The target is a protein from Sphingomonas koreensis annotated as an ATPase, possibly just one domain of it. The site is a largely hydrophobic cleft between strands and helices, with acidic residues around its rim.

Target sequence: MTPPEHAKFIVERRLPGSPAHAFRFWAEPDLKRIWTGCHADWEELENRFAFSPGAIESVRWRMPDGQEFAVRIHYFEILAAQRIVYAYDMALGGRCISVSLVTVEFVPADGETLMRFTEQAAFLDGSDSAARIAGTHEGFDRLVLLMAEAHNA

The starting 68-residue minibinder: FFYMYILFYLLQNAKTKEEVKRAVEEFKKAKAGGIIDILDELVKTDDPEERRKLARKALDRYIEEKER

The predicted pose of the binder on its target:
């Protein structure tokens, strides 16, 4: 059994558009599922969107090898266009592999938005902050691309 | 977001050659082009310790490219 590893990391991104515009991509389910989703080969088993203080959001996939991957998100604070605070866990094959606290901040920056994502995590089974940081960058690259597409449309 | 995290998780925790091959195929579907050379080497590597080192090398390069 691997001992738990605790870590904190911060990722900052400059996003096209205002804080209110950037916030929509966290607050609107059709937008959020696009940049947070997995490959189309992964079967979506559940996507229960809930975006309010006290709400629990639940997303679950079946991977090509048959394993189930699940995320549950517990929202604590939502200040429109300013800040989101939530906790989430991840389970693989029914086993919890990590639990995290996240703070997302949106600050106006010269017609754009500086988004600051802070995560504090406990990794419970075979992972560390490096892999989580990699996944966070991938998700935010997709977010930037999605926001750029929305601008051009 | 969760997608690439799970791919690296699977790569780092793969124990058999078959698990390694499956993990690498998922990275190719994800179009993770900057690390494909390392992943191709990992598929050819039998020593579990060397596979772990290559998996870490791929992860470090991925992050490095994202932060530059």
């Amino acid at each position: 059994m691997t001992p738990p590893e605790h870590a904190k990391f911060i990722v900052e991104r400059r996003l096209p558009g205002s804080p209110a515009h950037a916030f929509r991509f966290w607050a609107e389910p059709d937008l959020k599922r696009i940049w947070t989703g997995c490959h189309a080969d992964w079967e979506e088993l559940e996507n229960r969107f809930a975006f309010s203080p006290g709400a629990i959001e639940s997303v679950r996939w079946r991977m090509p090898d048959g394993q189930e991957f699940a995320v549950r998100i517990h929202y604590f604070e939502i200040l429109a266009a300013q800040r989101i605070v939530y906790a989430y866990d991840m389970a693989l094959g029914g086993r919890c592999i990590s639990v995290s606290l996240v703070t997302v901040e949106f600050v106006p920056a010269d017609g754009e938005t500086l988004m600051r994502f802070t995560e504090q995590a406990a990794f419970l089974d075979g992972s560390d902050s490096a892999a989580r940081i990699a996944g966070t960058h991938e998700g935010f690259d997709r977010l930037v691309l999605l926001m750029a597409e929305a601008h051009n449309a | 977001f969760f997608y690439m995290y799970i791919l690296f998780y699977l790569l780092q925790n793969a124990k058999t050659k078959e698990e390694v091959k499956r993990a690498v195929e998922e990275f190719k579907k994800a179009k993770a082009g900057g690390i494909i050379d390392i992943l191709d080497e990992l598929v050819k590597t039998d020593d579990p310790e060397e596979r772990r080192k290559l998996a870490r090398k791929a992860l470090d390069r991925y992050i490095e490219e994202k932060e530059r």

All structures and binding effects here are computed, so however plausible they look, they are predictions and not measurements.

## Design 1: Y5F and R56K

Binder Tyr5 lies against target Met90, Ala131 and Arg132, hydrogen bonding to the last, while binder Arg56 forms a salt bridge with target Asp128. In this variant, the predicted interaction is preserved, and the starting design remains the baseline.

Phe5 trades the hydrogen bond for contact with target Ile97, and Lys56 finds no lasting partner. Either those polar links matter little or the extra packing offsets their loss.

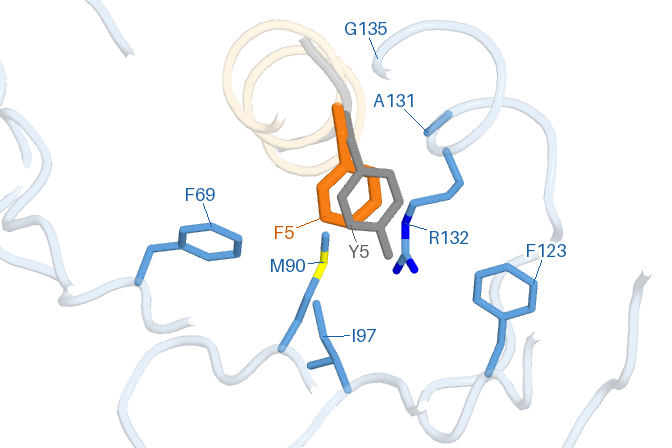
Y5F near target Met90, Ile97 and Arg132, with the old side chain gray, the new one orange and target residues blue. Each close-up shows one of several predicted models, with close polar atoms joined by dashes; the text follows the consensus of the predictions, so the two can differ.

## Design 2: F2Y and Y5F

Y5F now accompanies a mutation of binder Phe2, which rests on target strand residues Trp61, Phe69, Val71, Tyr88 and Met90. Versus the baseline, this variant is predicted to be the stronger binder, so both mutations carry forward.

Tyr2 exchanges target Tyr88 for Thr36, Phe5 adds target Phe69 and Ile97, and binder Ile6 reaches target Leu92. The first helix may fit the cleft more snugly, though neither mutation is tested alone.

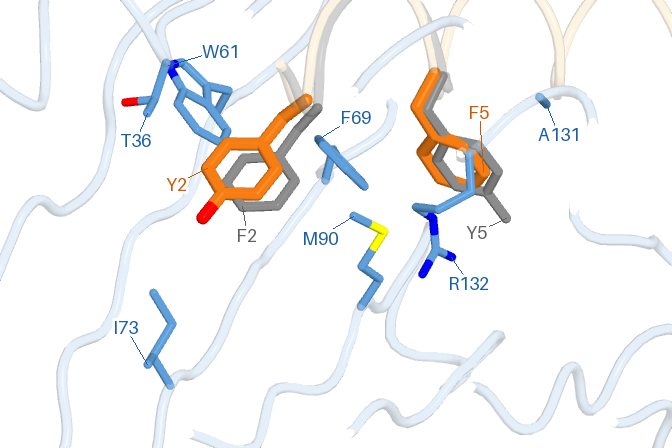
F2Y and Y5F among target Thr36, Trp61, Phe69 and Met90.

## Design 3: F1Y and L59Y

Binder Phe1 fills a pocket lined by target Trp35, Thr36, Phe117, Thr136, Gly139 and Phe140. Binder Leu59, on the fourth helix, covers target Ala130 and Ala131. The binder bearing both tyrosines is modelled to engage the target far less tightly than the baseline does.

Tyr1 gains a backbone hydrogen bond to Trp35 but loses Phe117 and Phe140, and Tyr59 keeps only Ala130. The pocket may not tolerate a hydroxyl, or the ring at 59 may be too bulky.

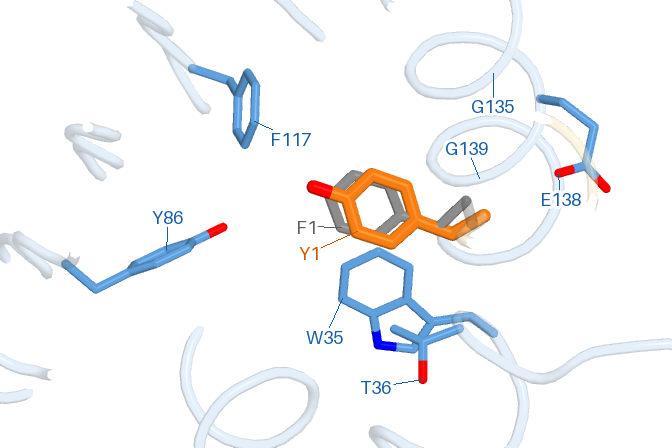
F1Y beside target Trp35, Thr36 and Phe117.

## Design 4: F1V and E26M

Besides the pocket-filling Phe1, this replaces binder Glu26, which hydrogen bonds to target Trp42 and touches Pro64. In the prediction, the variant looks like a worse binder than the baseline.

Val1 loses target Trp35, Phe117 and Phe140, and Met26 makes no stable contact. Valine is probably too short to reach the aromatic lining, though the missing hydrogen bond could also count.

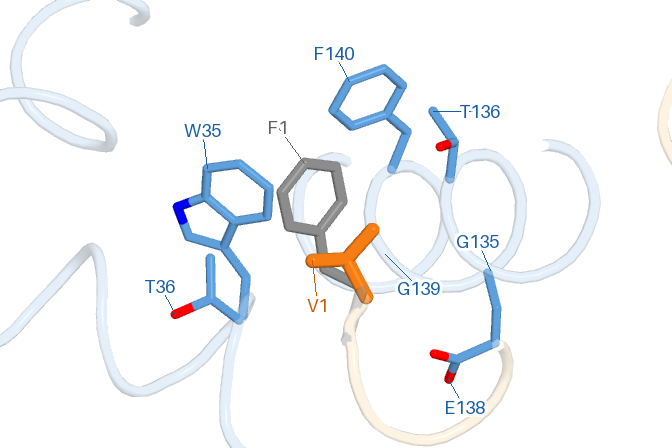
F1V with target Trp35, Thr136 and Phe140.

## Design 5: F5Y and E67K

Binder Phe5 sits among target Phe69, Met90, Ile97, Ala131 and Arg132, and binder Glu67 hydrogen bonds to target His137. In this variant, the computed interaction is weakened.

Tyr5 hydrogen bonds to target Ser127 and Arg132 but leaves Phe69 and Ile97, while Lys67 lets go of His137. The new polar links apparently do not repay those losses.

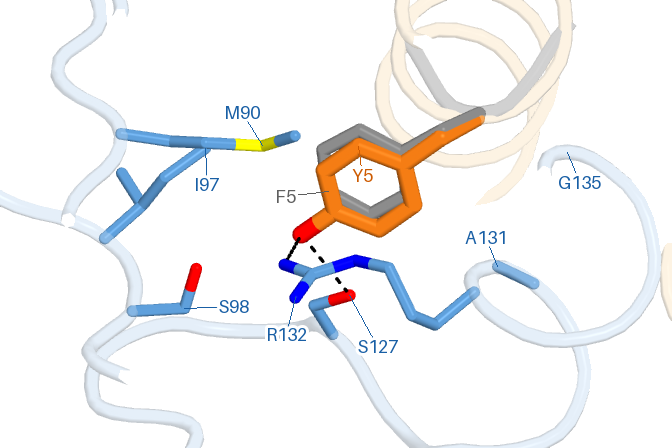
F5Y near target Ile97, Ser127 and Arg132.

## Design 6: L59Y and I63V

Both binder positions face one target helix, with Leu59 on its Ala130 and Ala131, and Ile63 on its Ala130, Ile133 and Ala134. Versus the baseline, this variant is expected to be much the weaker binder.

Tyr59 keeps both alanines, and Val63 swaps Ala130 for target His137. As in the earlier L59Y design, binder Tyr2 loses target Met90 and binder Phe5 loses target Ile97, so bulk here may disturb how the first helix sits.

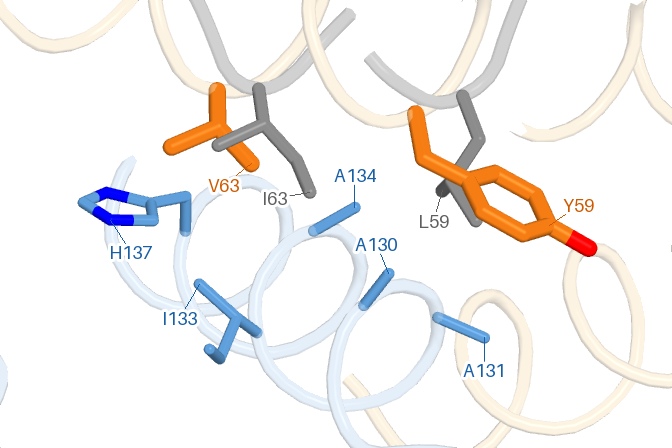
L59Y and I63V along target Ala130, Ala131, Ile133 and Ala134.

## Design 7: L7M and E26A

Binder Leu7 and Glu26 both meet target Trp42, through nonpolar contact and a hydrogen bond respectively. The binder bearing these mutations is predicted to engage the target much less tightly than the baseline does.

Met7 still touches Trp42, but Ala26 has no partner, and the first helix loses contacts with target Met90 and Ile97. Both replacements of Glu26 accompany a decline, suggesting its hydrogen bond is useful, although neither comes alone.

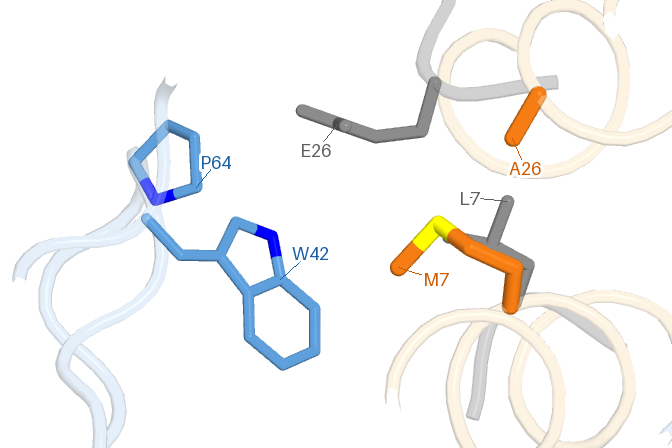
L7M and E26A beside target Trp42 and Pro64.

## Design 8: M4L and I6L

Binder Met4 leans on target Glu138, and binder Ile6 on target Trp42, Phe69 and Leu92. As modelled, this variant looks like neither a better nor a worse binder than the baseline, which stays unchanged.

Leu4 adds target Ala134, and Leu6 exchanges Leu92 for target Met63. Both swaps conserve hydrophobicity and approximate size, which probably explains the tolerance.

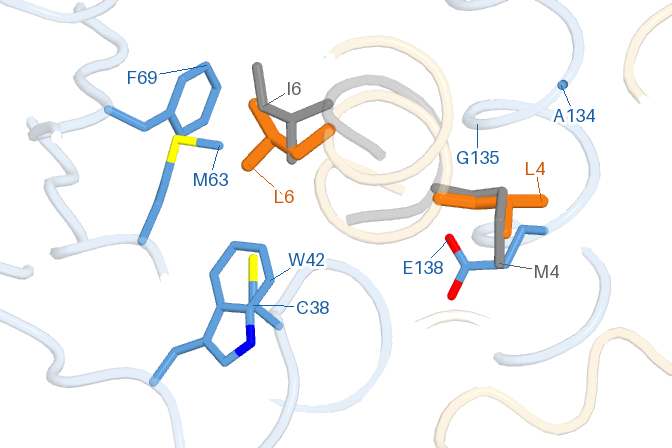
M4L and I6L with target Trp42, Met63, Phe69 and Glu138.

## Design 9: K29Q and R56Y

Binder Lys29 touches target His39 and forms a salt bridge with Asp41, while binder Arg56 pairs with target Asp128. In this variant, the predicted interaction is greatly weakened.

Gln29 disengages, and Tyr56 holds Asp128 through a hydrogen bond instead. Removing both positive charges plausibly suits the acidic rim poorly. Since the first design tolerates losing the Arg56 bridge, Lys29 may matter more, but tyrosine's bulk is another suspect.

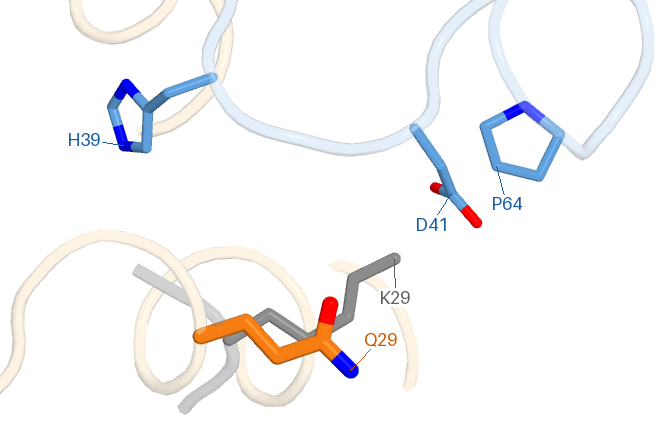
K29Q near target His39 and Asp41.

## Design 10: M4S and R56N

Small polar residues replace binder Met4, which lies along target Glu138, and binder Arg56, the partner of target Asp128. Versus the baseline, this variant is computed to be the weaker binder by far.

Ser4 hydrogen bonds to Glu138 and touches target Gly135, but Asn56 holds nothing, and binder Tyr2 loses target Phe69 and Met90. Less hydrophobic bulk and less positive charge could both contribute.

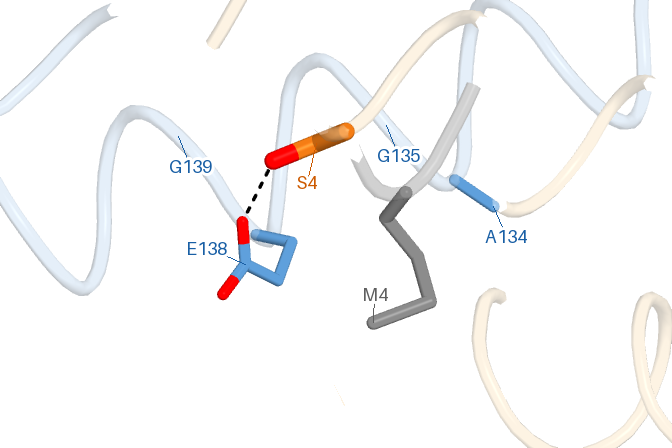
M4S beside target Gly135 and Glu138.

## Design 11: F1I and E67N

This pair alters binder Phe1 in the aromatic pocket and binder Glu67 beside target His137. The binder bearing them is expected to engage the target less tightly than the baseline does.

Ile1 retains most pocket contacts, losing target Gly139, while Asn67 only grazes His137. A branched chain may fill the pocket less well than a flat ring, or the lost histidine hydrogen bond may be responsible.

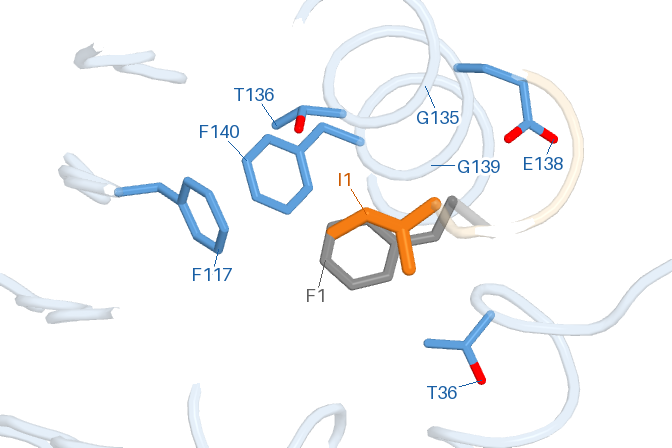
F1I among target Phe117, Gly139 and Phe140.

## Design 12: L7N and E67G

Binder Leu7 rests against target Trp42, and binder Glu67 bonds to target His137. In the model, this variant looks like a far worse binder than the baseline.

Asn7 hardly reaches Trp42, and Gly67 has no lasting contact. Both residues also favor helices less than those they replace, so a less stable backbone may compound the losses.

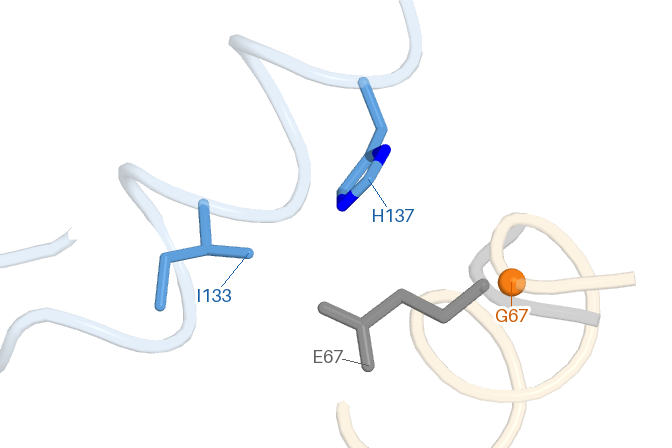
E67G near target Ile133 and His137.

## Design 13: F1G and Y9F

Binder Phe1 gives up its pocket-filling side chain. Binder Tyr9, which touches target Leu92 and Ile97 and hydrogen bonds to Asp125, gives up its hydroxyl. In this variant, the modelled interaction is sharply weakened.

Gly1 makes only a backbone hydrogen bond with target Gly135. Phe9 keeps its hydrophobic partners but loses Asp125. The vacated pocket is the likelier cause, though the two effects cannot be separated.

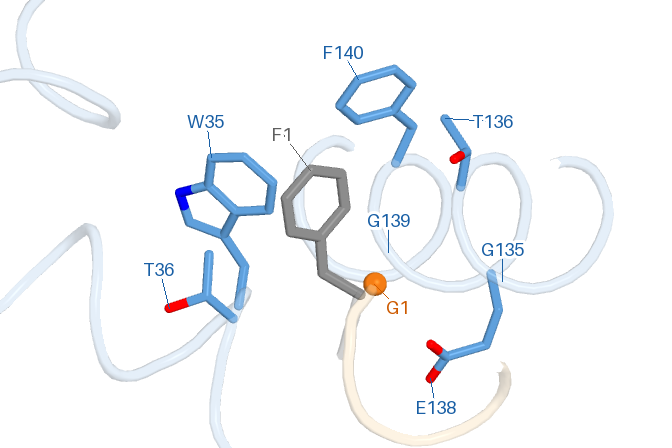
F1G with target Trp35, Gly135 and Phe140.

## Design 14: M4L and Q12K

Binder Met4 contacts target Glu138, while binder Gln12 only brushes target Ala131. Versus the baseline, this variant is predicted to be the stronger binder, and it becomes the new baseline.

Lys12 forms a salt bridge with target Asp128 and hydrogen bonds to the backbone of target Gly126. Leu4 stays on Glu138 and adds a backbone hydrogen bond. M4L with I6L makes no clear difference, so the lysine is the likelier contributor, although it is not tested alone.

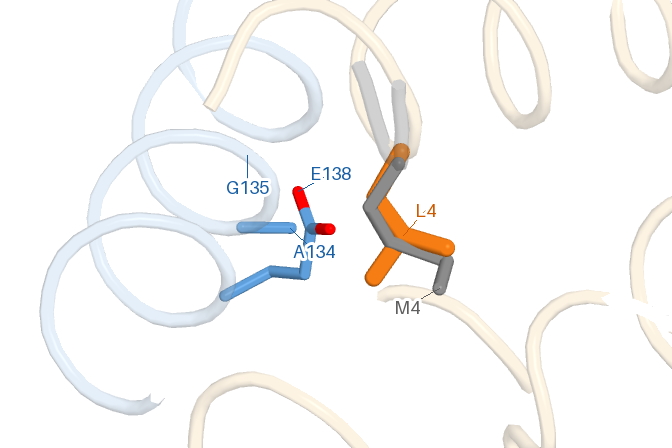
M4L beside target Ala134, Gly135 and Glu138.

## Design 15: Y9K and K66H

Binder Tyr9 now covers target Leu92, Ile97, Gly126 and Ser127, hydrogen bonding to Arg95 and the Asp125 backbone. Binder Lys66 touches target His137 and pairs with Asp141. The binder bearing these mutations is computed to engage the target far less tightly than the baseline does.

Lys9 gains a salt bridge with Asp125 but loses Ile97 and Arg95, among others. His66 reduces the Asp141 bridge to a hydrogen bond. A new charge pair seemingly cannot replace both the ring's packing and the old pair.

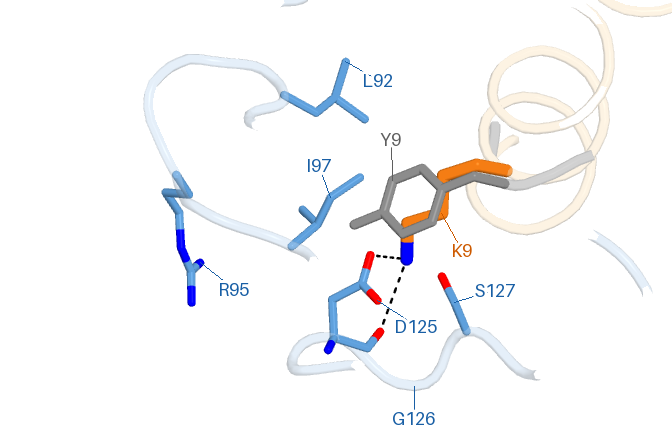
Y9K among target Leu92, Arg95, Ile97 and Asp125.

## Design 16: F1T and I6L

Binder Phe1 occupies the aromatic pocket, and binder Ile6 touches target Trp42, Phe69 and Leu92. In the prediction, this variant looks like a much worse binder than the baseline.

Thr1 keeps only target Trp35 and adds a backbone bond to Gly135, while Leu6 again trades Leu92 for target Met63. Because I6L is tolerated alongside M4L in design 8, the small, polar threonine is probably responsible.

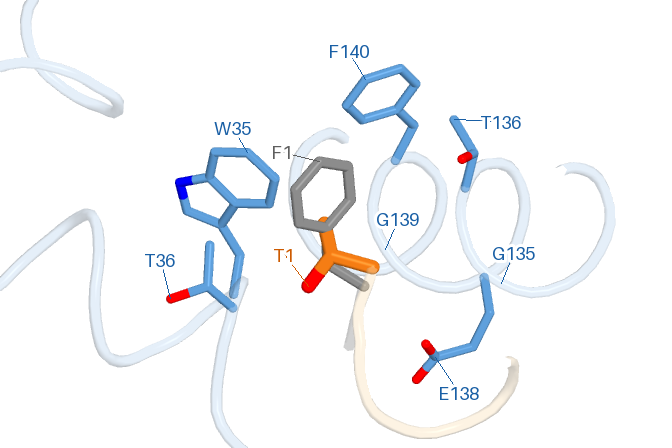
F1T with target Trp35, Gly135 and Phe140.

## What the predictions favor

The best overall is design 14, which carries F2Y, M4L, Y5F and Q12K and is predicted to bind far better than the start.

Its sequence: FYYLFILFYLLKNAKTKEEVKRAVEEFKKAKAGGIIDILDELVKTDDPEERRKLARKALDRYIEEKER

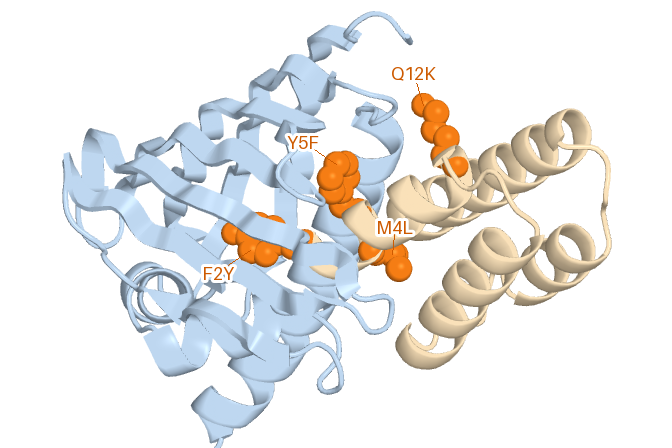
The final complex, with the target pale blue, the binder pale orange and side chains that differ from the start as orange spheres.

The predictions favor an aromatic, hydrophobic N-terminal segment in the cleft. Binder Phe1 has the strongest support, since every design replacing it fares worse. Tyr2 with Phe5 suits the target's strands, Tyr9 combines packing with hydrogen bonds, and positions 4, 6 and 7 appear to want medium-sized nonpolar side chains.

Around the rim, they favor binder lysines at 12, 29 and 66, facing target Asp128, Asp41 and Asp141, and binder glutamates at 26 and 67, bonding to target Trp42 and His137. The mutations come in pairs, so individual assignments remain inferences. On that basis, avoid a smaller or more polar residue at binder position 1, small polar residues at 4 and 7, tyrosine at 59, and polar contacts gained at the expense of packing in the cleft.